Scientist: The target is an Rrf2 family transcriptional regulator from bacteria, and the binder is a 77-residue minibinder.
Target sequence: MNKLMKLSTRGRYGTRLMVELARNYGKGPTSIAEISRKQDIPIKYLEQLIIPLKKADLVTSARGPKGGHMLSMPPEKINLWDILVLLESKSSLVDCLLDRSVCSHTATCPVRPVWGRALKALVQIFRSTTLRDVSEFQPQFEGELLPCNEDN
Starting binder sequence: EEFDKELFEDAVIRYLEISDDEELKAAFIRVRRKYTEKKSKKIKEYSKLLAEAAEKEDTEKALRIIKDFLSFLEENQ

Modelled complex:
């Protein structure tokens, strides 16, 4: 658990949940049970993730035998930064730039401009990457993907 | 005096993380898509107020400004 730049389980699982909903967009609601099976995320954890996503109007729900969850808008209108801002805690990706107690704020901190540039680049990648982009990703071979299953 | 939307949003996010208020985070995500040219003058005013509060390190005032900003966008669809 690094103080500098590590996505939480909540952020990673929330992103995988949203990608699953993006893949099913337009095909009706997706049940929590189906999301749990496909993404290997406990049902109880998905229920916790759904709450803030619904409050932020990113996810909507339907009742009944065909019920479940779905995106509130097209996947190209939701970027990864929206999800991470909502789900990440105080130790966010922007902590170094936004919380001066983490990095020295004095003129004698020669590395702070470098951290700022790196963080801006990272944030820009997340802001410019939509759920449509990620849900349409198809690797050319197995070695293109980094491991994303990590227990915390 | 050009408005920098990303700079303003980064400042808002800083205070949302300090407050650790999930309702405010949700409200911010709901409203950030509602920017229009009609509202841009008012958003610039909020950006100036937030910058002034941040310069004085007045976190409570900054959060109050953010709550007012979010209410403004939700009310003025």
């Amino acid at each position: 658990m690094n103080k500098l730049m590590k996505l939480s389980t909540r952020g990673r699982y929330g992103t995988r949940l949203m990608v699953e909903l993006a893949r099913n967009y337009g095909k009706g609601p997706t049940s929590i049970a189906e999301i749990s099976r496909k993404q290997d995320i406990p049902i109880k954890y998905l229920e916790q993730l759904i709450i803030p996503l619904k409050k932020a109007d990113l996810v909507t729900s339907a009742r009944g035998p065909k019920g479940g969850h779905m995106l509130s808008m097209p996947p190209e209108k939701i970027n990864l930064w929206d999800i991470l801002v909502l789900l990440e805690s105080k130790s966010s990706l922007v902590d170094c730039l936004l919380d001066r107690s983490v990095c020295s704020h004095t003129a004698t901190c020669p590395v702070r401009p470098v951290w700022g540039r790196a963080l801006k680049a990272l944030v820009q990648i997340f802001r410019s990457t939509t759920l449509r982009d990620v849900s349409e990703f198809q690797p050319q071979f197995e070695g293109e993907l980094l491991p994303c299953n990590e227990d915390n | 005096e050009e408005f920098d939307k990303e700079l303003f949003e980064d400042a808002v996010i800083r205070y949302l993380e300090i407050s650790d208020d999930e309702e405010l985070k949700a409200a911010f995500i709901r409203v950030r898509r509602k920017y229009t040219e009609k509202k841009s003058k008012k958003i610039k005013e909020y950006s100036k107020l937030l910058a002034e509060a941040a310069e004085k390190e007045d976190t409570e005032k900054a959060l109050r400004i953010i709550k007012d900003f979010l209410s403004f966008l939700e009310e003025n669809q």
All structures here are modelled, and every change in binding is a prediction, not a measurement. The first design puts three mutations on helix 2: Glu22 to Met, Lys25 to Phe and Ala26 to Tyr. What does it do?

Colleague: In the parent, Glu22 forms a salt bridge with the target's Arg10, the Lys25 side chain hydrogen-bonds to the backbone of Glu88, and Ala26 sits against Lys55 and Ala56. The design scores below the parent, which stays. Met22 only grazes Ser89 and Lys90, Phe25 lies on Val85 and Ser89, and Tyr26 reaches Pro52, Lys55 and Leu86. Binder Glu6 also loses its salt bridge with Arg127. The new greasy and aromatic contacts probably don't repay the lost polar ones.

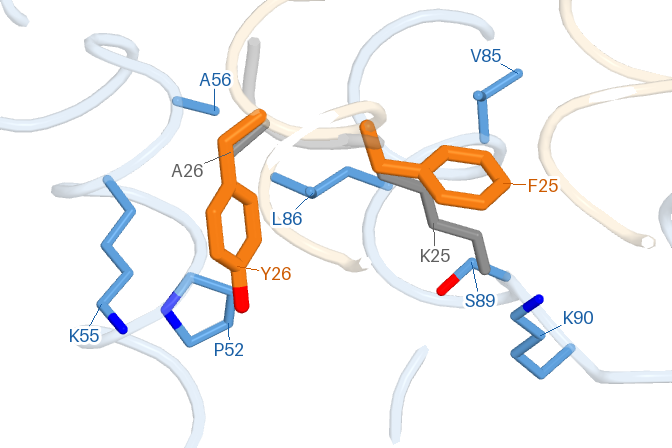
Lys25 to Phe and Ala26 to Tyr, with old side chains gray, new ones orange, and target residues including Lys55, Val85 and Leu86 blue. These views use one predicted model apiece and draw its polar contacts as dashes; the discussion ignores those that don't recur across predictions.

Scientist: Still on helix 2, what about Lys25 to Trp, Arg30 to Phe and Arg33 to Glu?

Colleague: The two arginines do a lot in the parent. The Arg30 side chain hydrogen-bonds to the backbone of Lys55 and covers Ala56 and Asp57. Arg33 touches Met73, hydrogen-bonds to the backbone of Lys77 and forms a salt bridge with Asp82. Predicted binding is far weaker with the mutations, so the parent is kept. The model can't place this design reliably on the target, so its new contacts are unknown. Glu33 would bring a negative charge towards Asp82, which may be part of the problem.

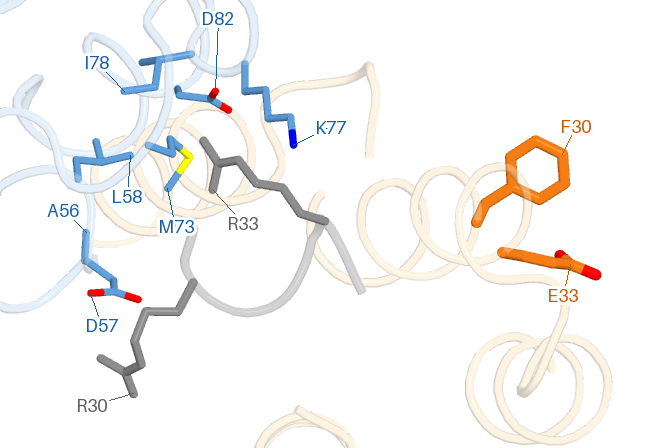
Arg30 to Phe and Arg33 to Glu, the variant laid onto the earlier design's pose, near the target's Ala56, Asp57, Met73 and Asp82.

Scientist: Next, Ala26 to Glu, Arg30 to Ala and Arg32 to Met. What did Arg32 do?

Colleague: Arg32, also on helix 2, forms a salt bridge with the target's Asp82. Ala26 and Arg30 have the contacts I've described around Lys55 and Ala56. This design scores far below the parent, which doesn't change. Its pose is too uncertain to read contacts from. One likely factor is that Met32 has no charge to offer Asp82.

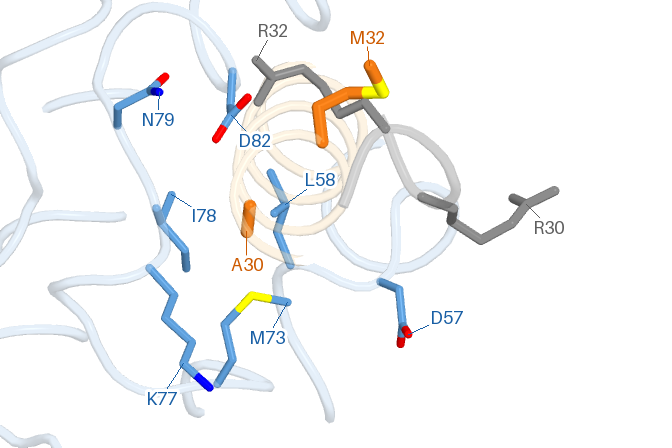
Arg30 to Ala and Arg32 to Met, the variant laid onto the earlier design's pose, near the target's Asp57, Met73, Lys77 and Asp82.

Scientist: Consider Glu6 to Leu and Glu17 to Asp on helix 1, with Ile29 to Leu on helix 2.

Colleague: Glu6 lies against the target's Arg127 and forms a salt bridge with it. Glu17 has only slight contact with Ser89 and Val94. Ile29 is buried among Ala56, Leu58, Asp82 and Val85. Predicted binding falls a long way, and the parent stands. Again, the binder can't be placed with confidence. Leu29 is as greasy as Ile and about the same size, so nothing here explains the size of the drop.

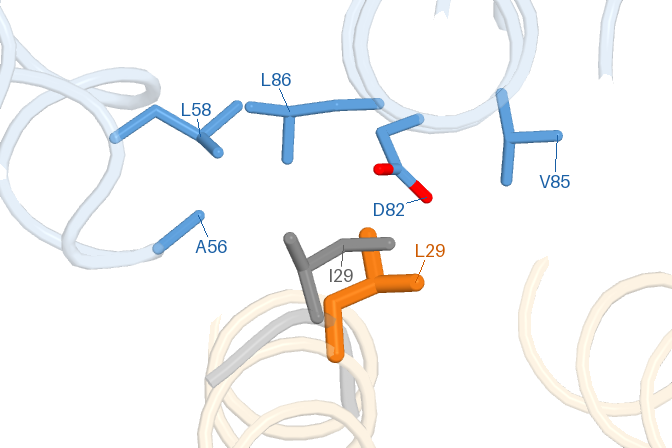
Ile29 to Leu, beside the target's Ala56, Leu58, Asp82, Val85 and Leu86.

Scientist: And larger side chains: Ile13 to Trp, Lys25 to Tyr and Ile29 to Trp?

Colleague: Ile13, on helix 1, touches the target's Trp81 and Val85. Lys25 has its hydrogen bond to the Glu88 backbone, and Ile29 its greasy surroundings. The parent remains in place, because this design scores far below it. No dependable pose comes out, so the new contacts can't be described. Trp is much bulkier than Ile, and two of them may simply not fit.

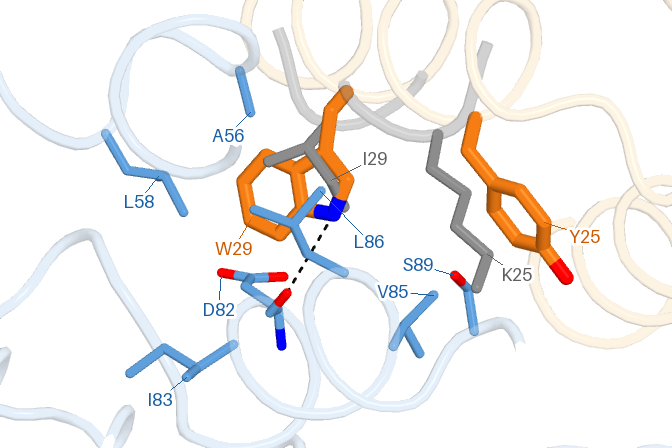
Ile29 to Trp and Lys25 to Tyr, near the target's Leu58, Asp82, Val85, Leu86 and Ser89.

Scientist: What follows from Phe28 to Glu, Ile29 to Val and Arg30 to Leu, three neighbors on helix 2?

Colleague: Phe28 only brushes the target's Val85 in the parent, while Ile29 and Arg30 are much more involved. Predicted binding is far weaker, so none of these is carried forward. The design's position on the target is unclear. Leu30 can't make the side-chain hydrogen bond that Arg30 gives the Lys55 backbone, which may contribute.

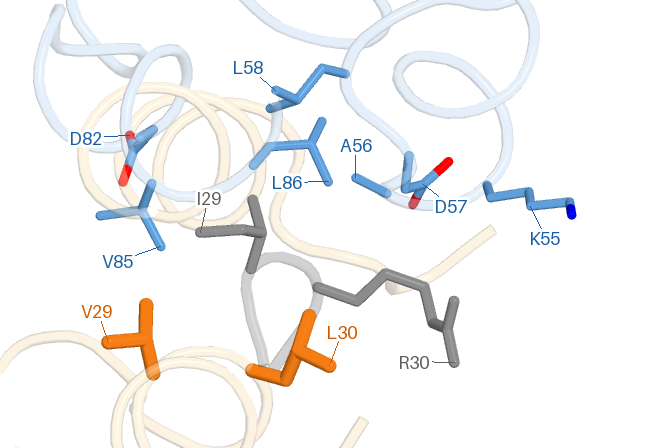
Ile29 to Val and Arg30 to Leu, the variant laid onto the earlier design's pose, near the target's Lys55, Ala56, Leu58 and Val85.

Scientist: Now Ile13 to Thr, Lys25 to Asn and Arg32 to Glu.

Colleague: Those positions meet Trp81 and Val85, the Glu88 backbone, and Asp82 in turn. With the mutations the design scores far below the parent, and the parent is unchanged. The prediction doesn't settle on a trustworthy arrangement. Glu32 would set like charge against the target's Asp82, a plausible source of trouble.

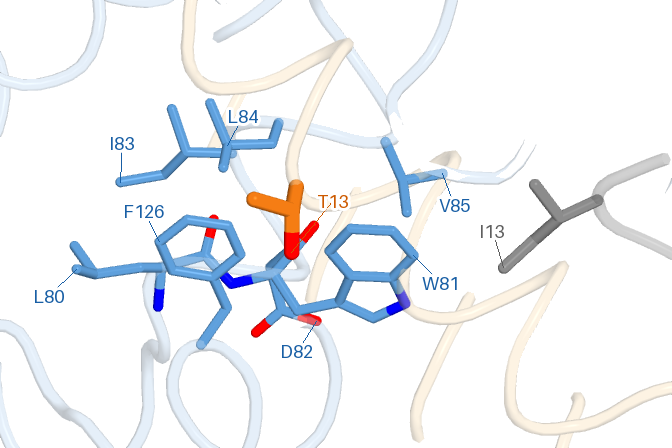
Ile13 to Thr, the variant laid onto the earlier design's pose, near the target's Trp81, Asp82, Val85 and Phe126.

Scientist: What if the changes are smaller, with Glu6 to Asp, Ala26 to Val and Arg32 to Met?

Colleague: Glu6 pairs with the target's Arg127, Ala26 sits on Lys55 and Ala56, and Arg32 pairs with Asp82. Even so, predicted binding is much weaker, and the parent holds. The new contacts can't be trusted. Met32 again removes the charge facing Asp82, which may matter, but this design can't tell us whether Val26 helps or hurts.

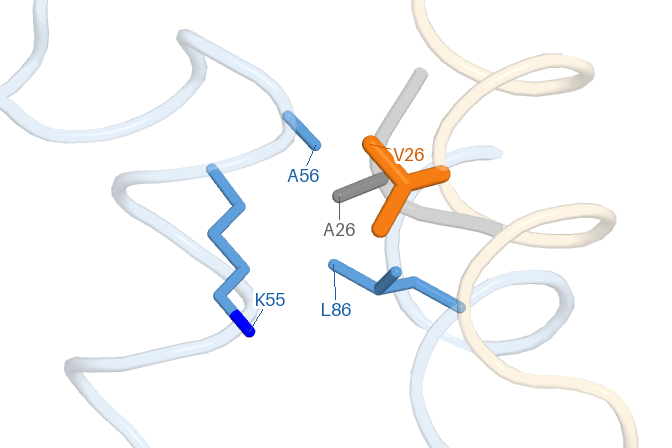
Ala26 to Val, beside the target's Lys55, Ala56 and Leu86.

Scientist: Try Glu6 to Thr, Glu22 to Met and Phe28 to Glu.

Colleague: In the parent, Glu6 and Glu22 form salt bridges with the target's Arg127 and Arg10, and Phe28 is near Val85. The mutations take the design far below the parent, which we keep. How it would sit on the target remains unresolved. A charged Glu28 is likely to be a poor neighbor for greasy Val85.

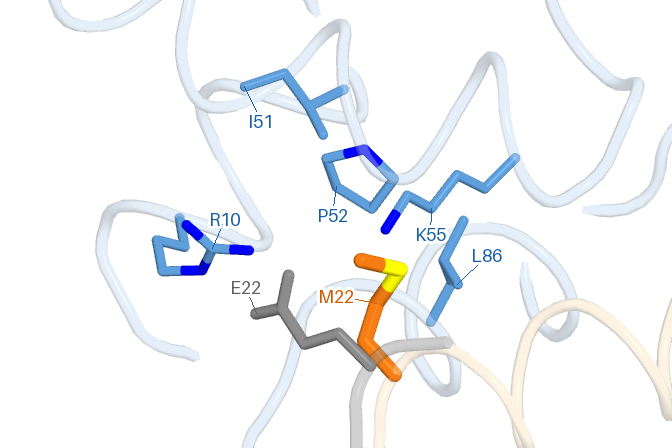
Glu22 to Met, near the target's Arg10, Pro52, Lys55 and Leu86.

Scientist: Does Ile13 to Phe work alongside Glu23 to Phe and Lys25 to Arg?

Colleague: Glu23, on helix 2, lies against the target's Lys55 and forms a salt bridge with it. Ile13 touches Trp81 and Val85, and Lys25 reaches the Glu88 backbone. Predicted binding drops sharply, leaving the parent as it was. There is no reliable pose to inspect. Phe23 can't pair with the charge on Lys55, which could be one cause.

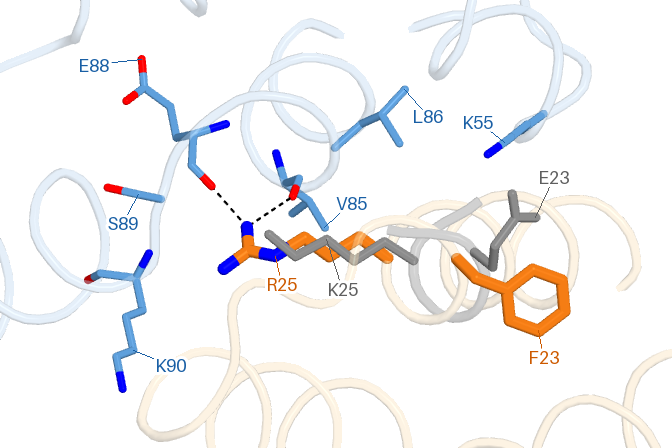
Lys25 to Arg and Glu23 to Phe, near the target's Lys55, Val85, Glu88 and Ser89.

Scientist: Here is a set spread over both helices: Arg14 to Tyr, Glu17 to Thr and Arg33 to Glu.

Colleague: Arg14, on helix 1, touches the target's Leu98. Glu17 makes slight contact with Ser89 and Val94, and Arg33 has its Met73, Lys77 and Asp82 contacts. This design scores level with the parent, so the parent stays. The binder shifts on the target. Tyr14 now meets Leu119, Thr17 hydrogen-bonds to Trp81, and Glu33 has no lasting contact. Glu6 and Asp10 lose their salt bridges with Arg127, while Ile13 touches Arg127 and Leu16 touches Trp81. The shift may spare Glu33 from facing Asp82.

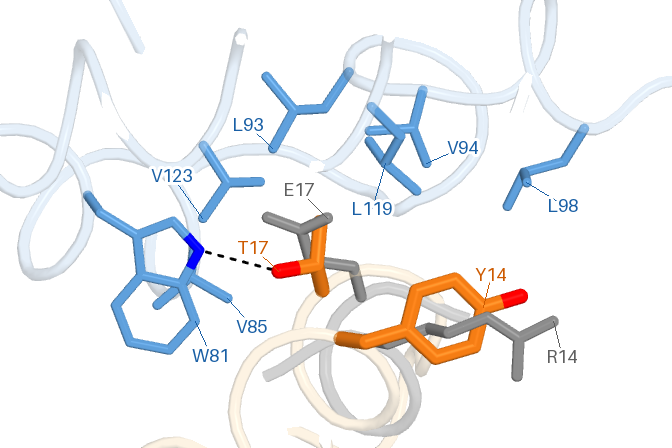
Arg14 to Tyr and Glu17 to Thr, the old binder laid onto the new pose, near the target's Trp81, Val94, Leu98 and Leu119.

Scientist: Then Ala26 to Leu, Arg30 to Lys and Arg33 to Trp?

Colleague: In the parent, these three span the target's surface from Lys55 and Ala56 to Met73 and Asp82. The mutated design scores far below it and is set aside. Its pose is not predicted with any certainty. Lys30 keeps the positive charge, but Trp33 gives up the one that pairs with Asp82, which may weigh against it.

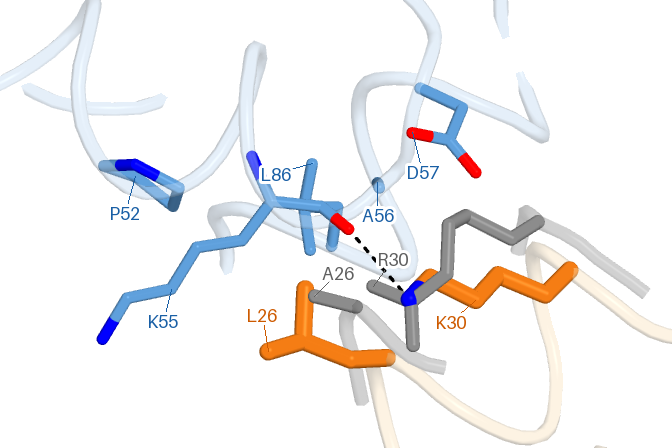
Ala26 to Leu and Arg30 to Lys, near the target's Pro52, Lys55, Ala56 and Asp57.

Scientist: What about Ile18 to Gln, Glu23 to Trp and Arg33 to Tyr?

Colleague: Ile18, on helix 1, has no lasting target contact in the parent. Glu23 pairs with Lys55, and Arg33 with Asp82. Predicted binding is far weaker, and the parent carries on. This time the contacts can be read. Gln18 touches Leu98, Trp23 touches nothing steadily, and Tyr33 keeps Met73 and the hydrogen bond to the Lys77 backbone. Glu6 loses Arg127 altogether. The loss of the charge pairs with Lys55 and Asp82 is a reasonable suspect.

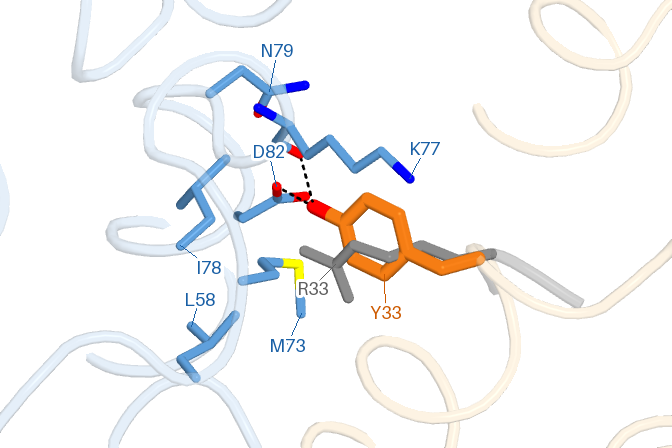
Arg33 to Tyr, near the target's Leu58, Met73, Lys77 and Asp82.

Scientist: How do Glu6 to Phe, Ile13 to Leu and Ala26 to Ser fare?

Colleague: The old residues touch Arg127, then Trp81 and Val85, then Lys55 and Ala56. The design scores well below the parent, by a large margin, and isn't adopted. Without a firm pose, the contacts don't explain why. Ser26 is about as small as Ala but polar, which may suit its surroundings less well.

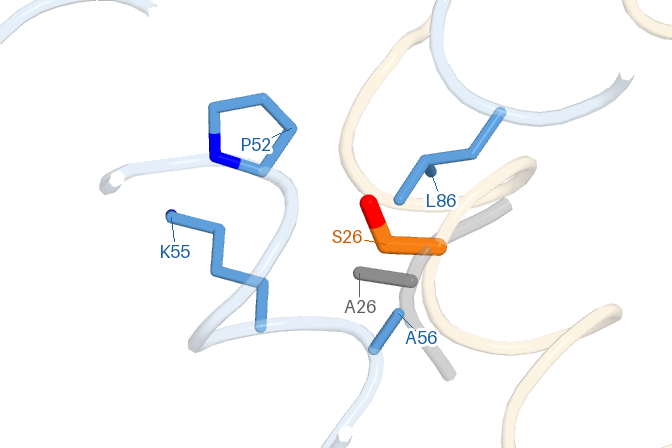
Ala26 to Ser, near the target's Pro52, Lys55, Ala56 and Leu86.

Scientist: Asp10 to Glu keeps the charge. It comes with Arg14 to Phe and Arg33 to Leu.

Colleague: Asp10, on helix 1, forms a salt bridge with the target's Arg127. Arg14 touches Leu98, and Arg33 pairs with Asp82. Predicted binding is weaker, though not drastically, and the parent is retained. Glu10 loses Arg127 and just reaches Lys120, and Phe14 finds no steady contact. Leu33 touches Leu58 and Met73, but it can't pair with Asp82, which probably costs something.

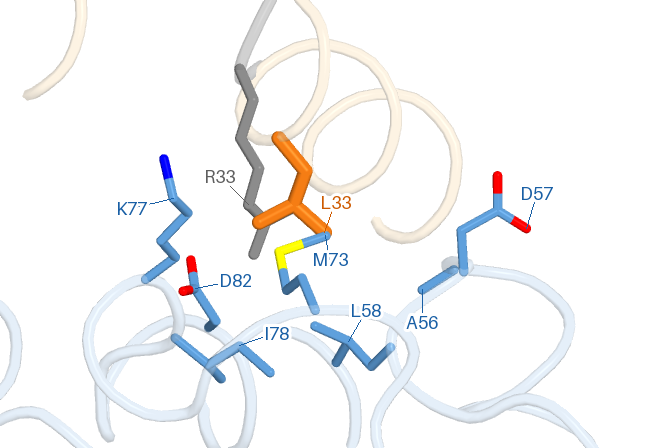
Arg33 to Leu, near the target's Leu58, Met73, Lys77 and Asp82.

Scientist: Next are Glu6 to Asn, Glu17 to Lys and, on helix 4, Leu73 to Met.

Colleague: Glu6 has its salt bridge with the target's Arg127, Glu17 has slight contact with Ser89 and Val94, and Leu73 doesn't touch the target. Here predicted binding is stronger, so this design becomes the parent, with all three mutations. Asn6 still touches Arg127, but without the salt bridge. Lys17 now meets Asp95, and Met73 remains off the target. The opposite charges of Lys17 and Asp95 may help, although the three changes can't be separated.

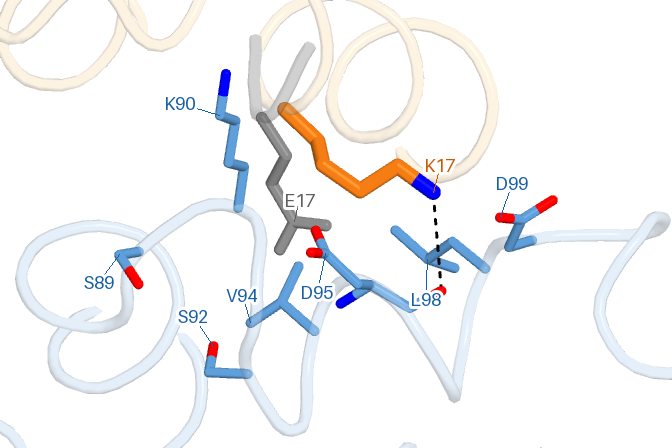
Glu17 to Lys, near the target's Ser89, Val94, Asp95 and Leu98.

Scientist: Starting from that new parent, what do Asp10 to Trp, Arg14 to Val and Lys25 to Val do?

Colleague: In this parent, Asp10 pairs with the target's Arg127 and Arg14 lightly touches Leu98. The Lys25 side chain hydrogen-bonds to the Leu86 backbone, with its charge close to that of Arg10. The design scores below the parent, which stays. Trp10 covers Leu97, Leu119, Lys120 and Val123, Val14 touches Val94 and Leu98, and Val25 touches Val85 and Leu86. Glu9 picks up a salt bridge with Arg127, while Lys17 leaves Asp95. The added greasy contact seems not to make up for the polar contacts lost at 10 and 25.

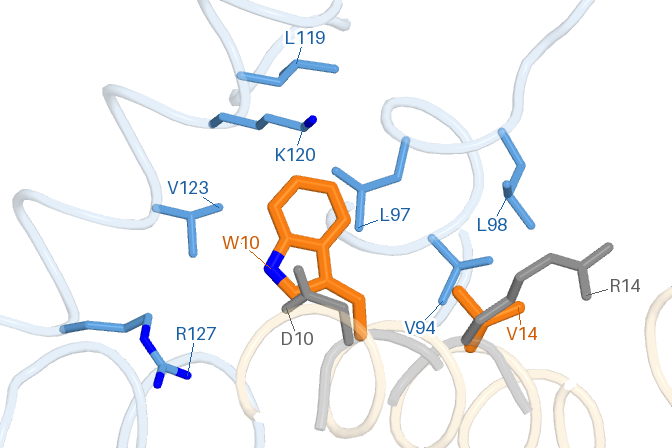
Asp10 to Trp and Arg14 to Val, near the target's Leu97, Leu98, Leu119 and Arg127.

Scientist: And three conservative changes: Ile13 to Val, Ala26 to Val and Arg32 to Lys?

Colleague: Ile13 now touches the target's Trp81, Val85 and Leu98. Ala26 sits on Lys55 and Ala56. Arg32 pairs with Asp82 but lies close to Arg127, a like charge. This design scores above the parent and replaces it. Val13 keeps only Val85, while Val26 adds Leu86 and Ile18 gains Leu98. Lys32 holds the salt bridge with Asp82 and is no longer flagged near Arg127, which may be a relief. Lys17 loses Asp95, so that attraction can't be the whole story at 17.

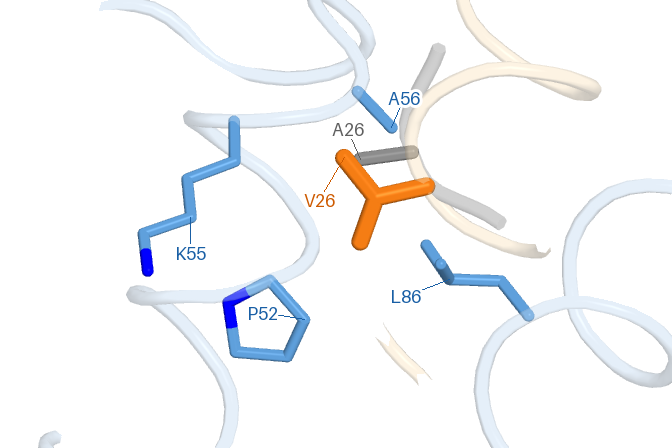
Ala26 to Val, near the target's Pro52, Lys55, Ala56 and Leu86.

Scientist: On top of that, Glu22 to Asp, Glu23 to Met and Lys25 to Leu?

Colleague: The two glutamates form salt bridges with the target's Arg10 and Lys55, and Lys25 hydrogen-bonds to the Glu88 backbone. Predicted binding is far weaker, so the parent keeps its place. The model gives no dependable pose. Met23 has no charge to pair with Lys55, a likely contributor.

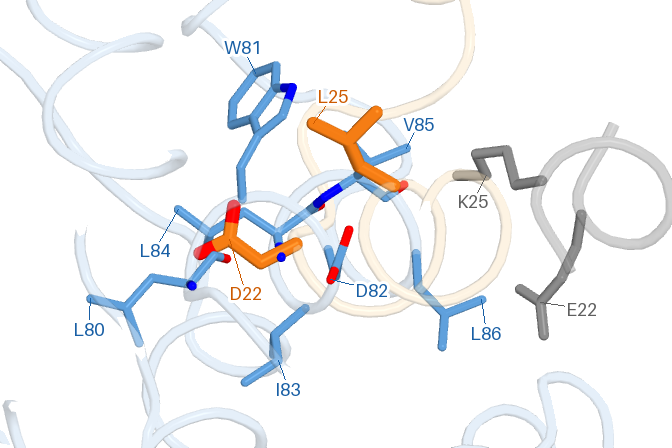
Glu22 to Asp and Lys25 to Leu, the variant laid onto the earlier design's pose, near the target's Trp81, Asp82, Val85 and Leu86.

Scientist: So which design comes out best overall?

Colleague: It's the one with Val13, Val26 and Lys32 added to Asn6, Lys17 and Met73. It scores far above the starting design, and its interface is predicted with confidence.
Final binder sequence: EEFDKNLFEDAVVRYLKISDDEELKVAFIRVKRKYTEKKSKKIKEYSKLLAEAAEKEDTEKALRIIKDFLSFMEENQ

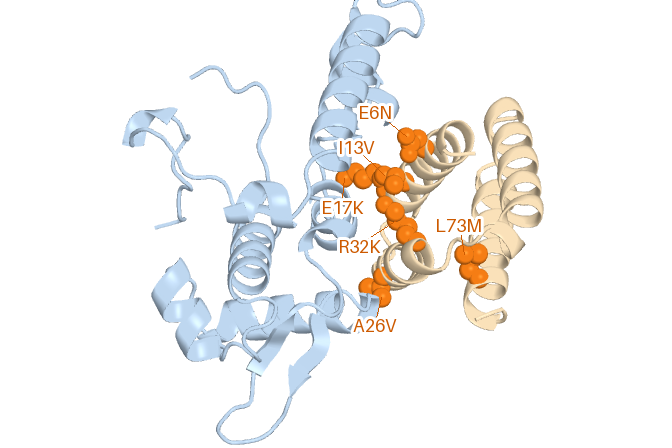
The whole final complex, with the target pale blue, the binder pale orange, and the side chains that differ from the start as orange spheres.

Scientist: What does this target want from a binder, then?

Colleague: The predictions favor two binder helices that combine a modest greasy center with well-placed charges. No mutation was tried alone, so each lesson is tentative.

At the center, Ile29 fills the space by the target's Ala56, Leu58 and Val85, and every design replacing it scores far lower. Position 13 does best with Val, while designs with Trp, Phe, Leu or Thr fall far behind. Position 26 seems to want something small and greasy. Val appears in the best design but also in a poor one, and Tyr, Leu, Glu and Ser all sit in designs that lose.

Around that center, charge matters. Glu22 and Glu23 answer Arg10 and Lys55, and no replacement at either has paid off. Position 32 should stay positive for Asp82, with Lys in the best design. Arg33 also serves Asp82, and no substitute improves on it, though Glu33 breaks even once when the binder shifts. Keep Arg30, since even Lys fails there in company. Keep Lys25 too, because greasy, aromatic, Asn and Arg versions all come in designs that lose.

On helix 1, Asp10 is worth keeping for Arg127. Position 6 can give up its charge as Asn, but Leu, Phe, Thr and Asp all come in much weaker designs. Lys suits position 17, where it reaches the Ser89 backbone, Val94 and Leu98 in the final model. Arg14 can stay on Leu98, as nothing tried there does better.

What to avoid is bulky aromatics forced into the center, negative charge facing Asp82, and trading polar partners for extra greasy contact.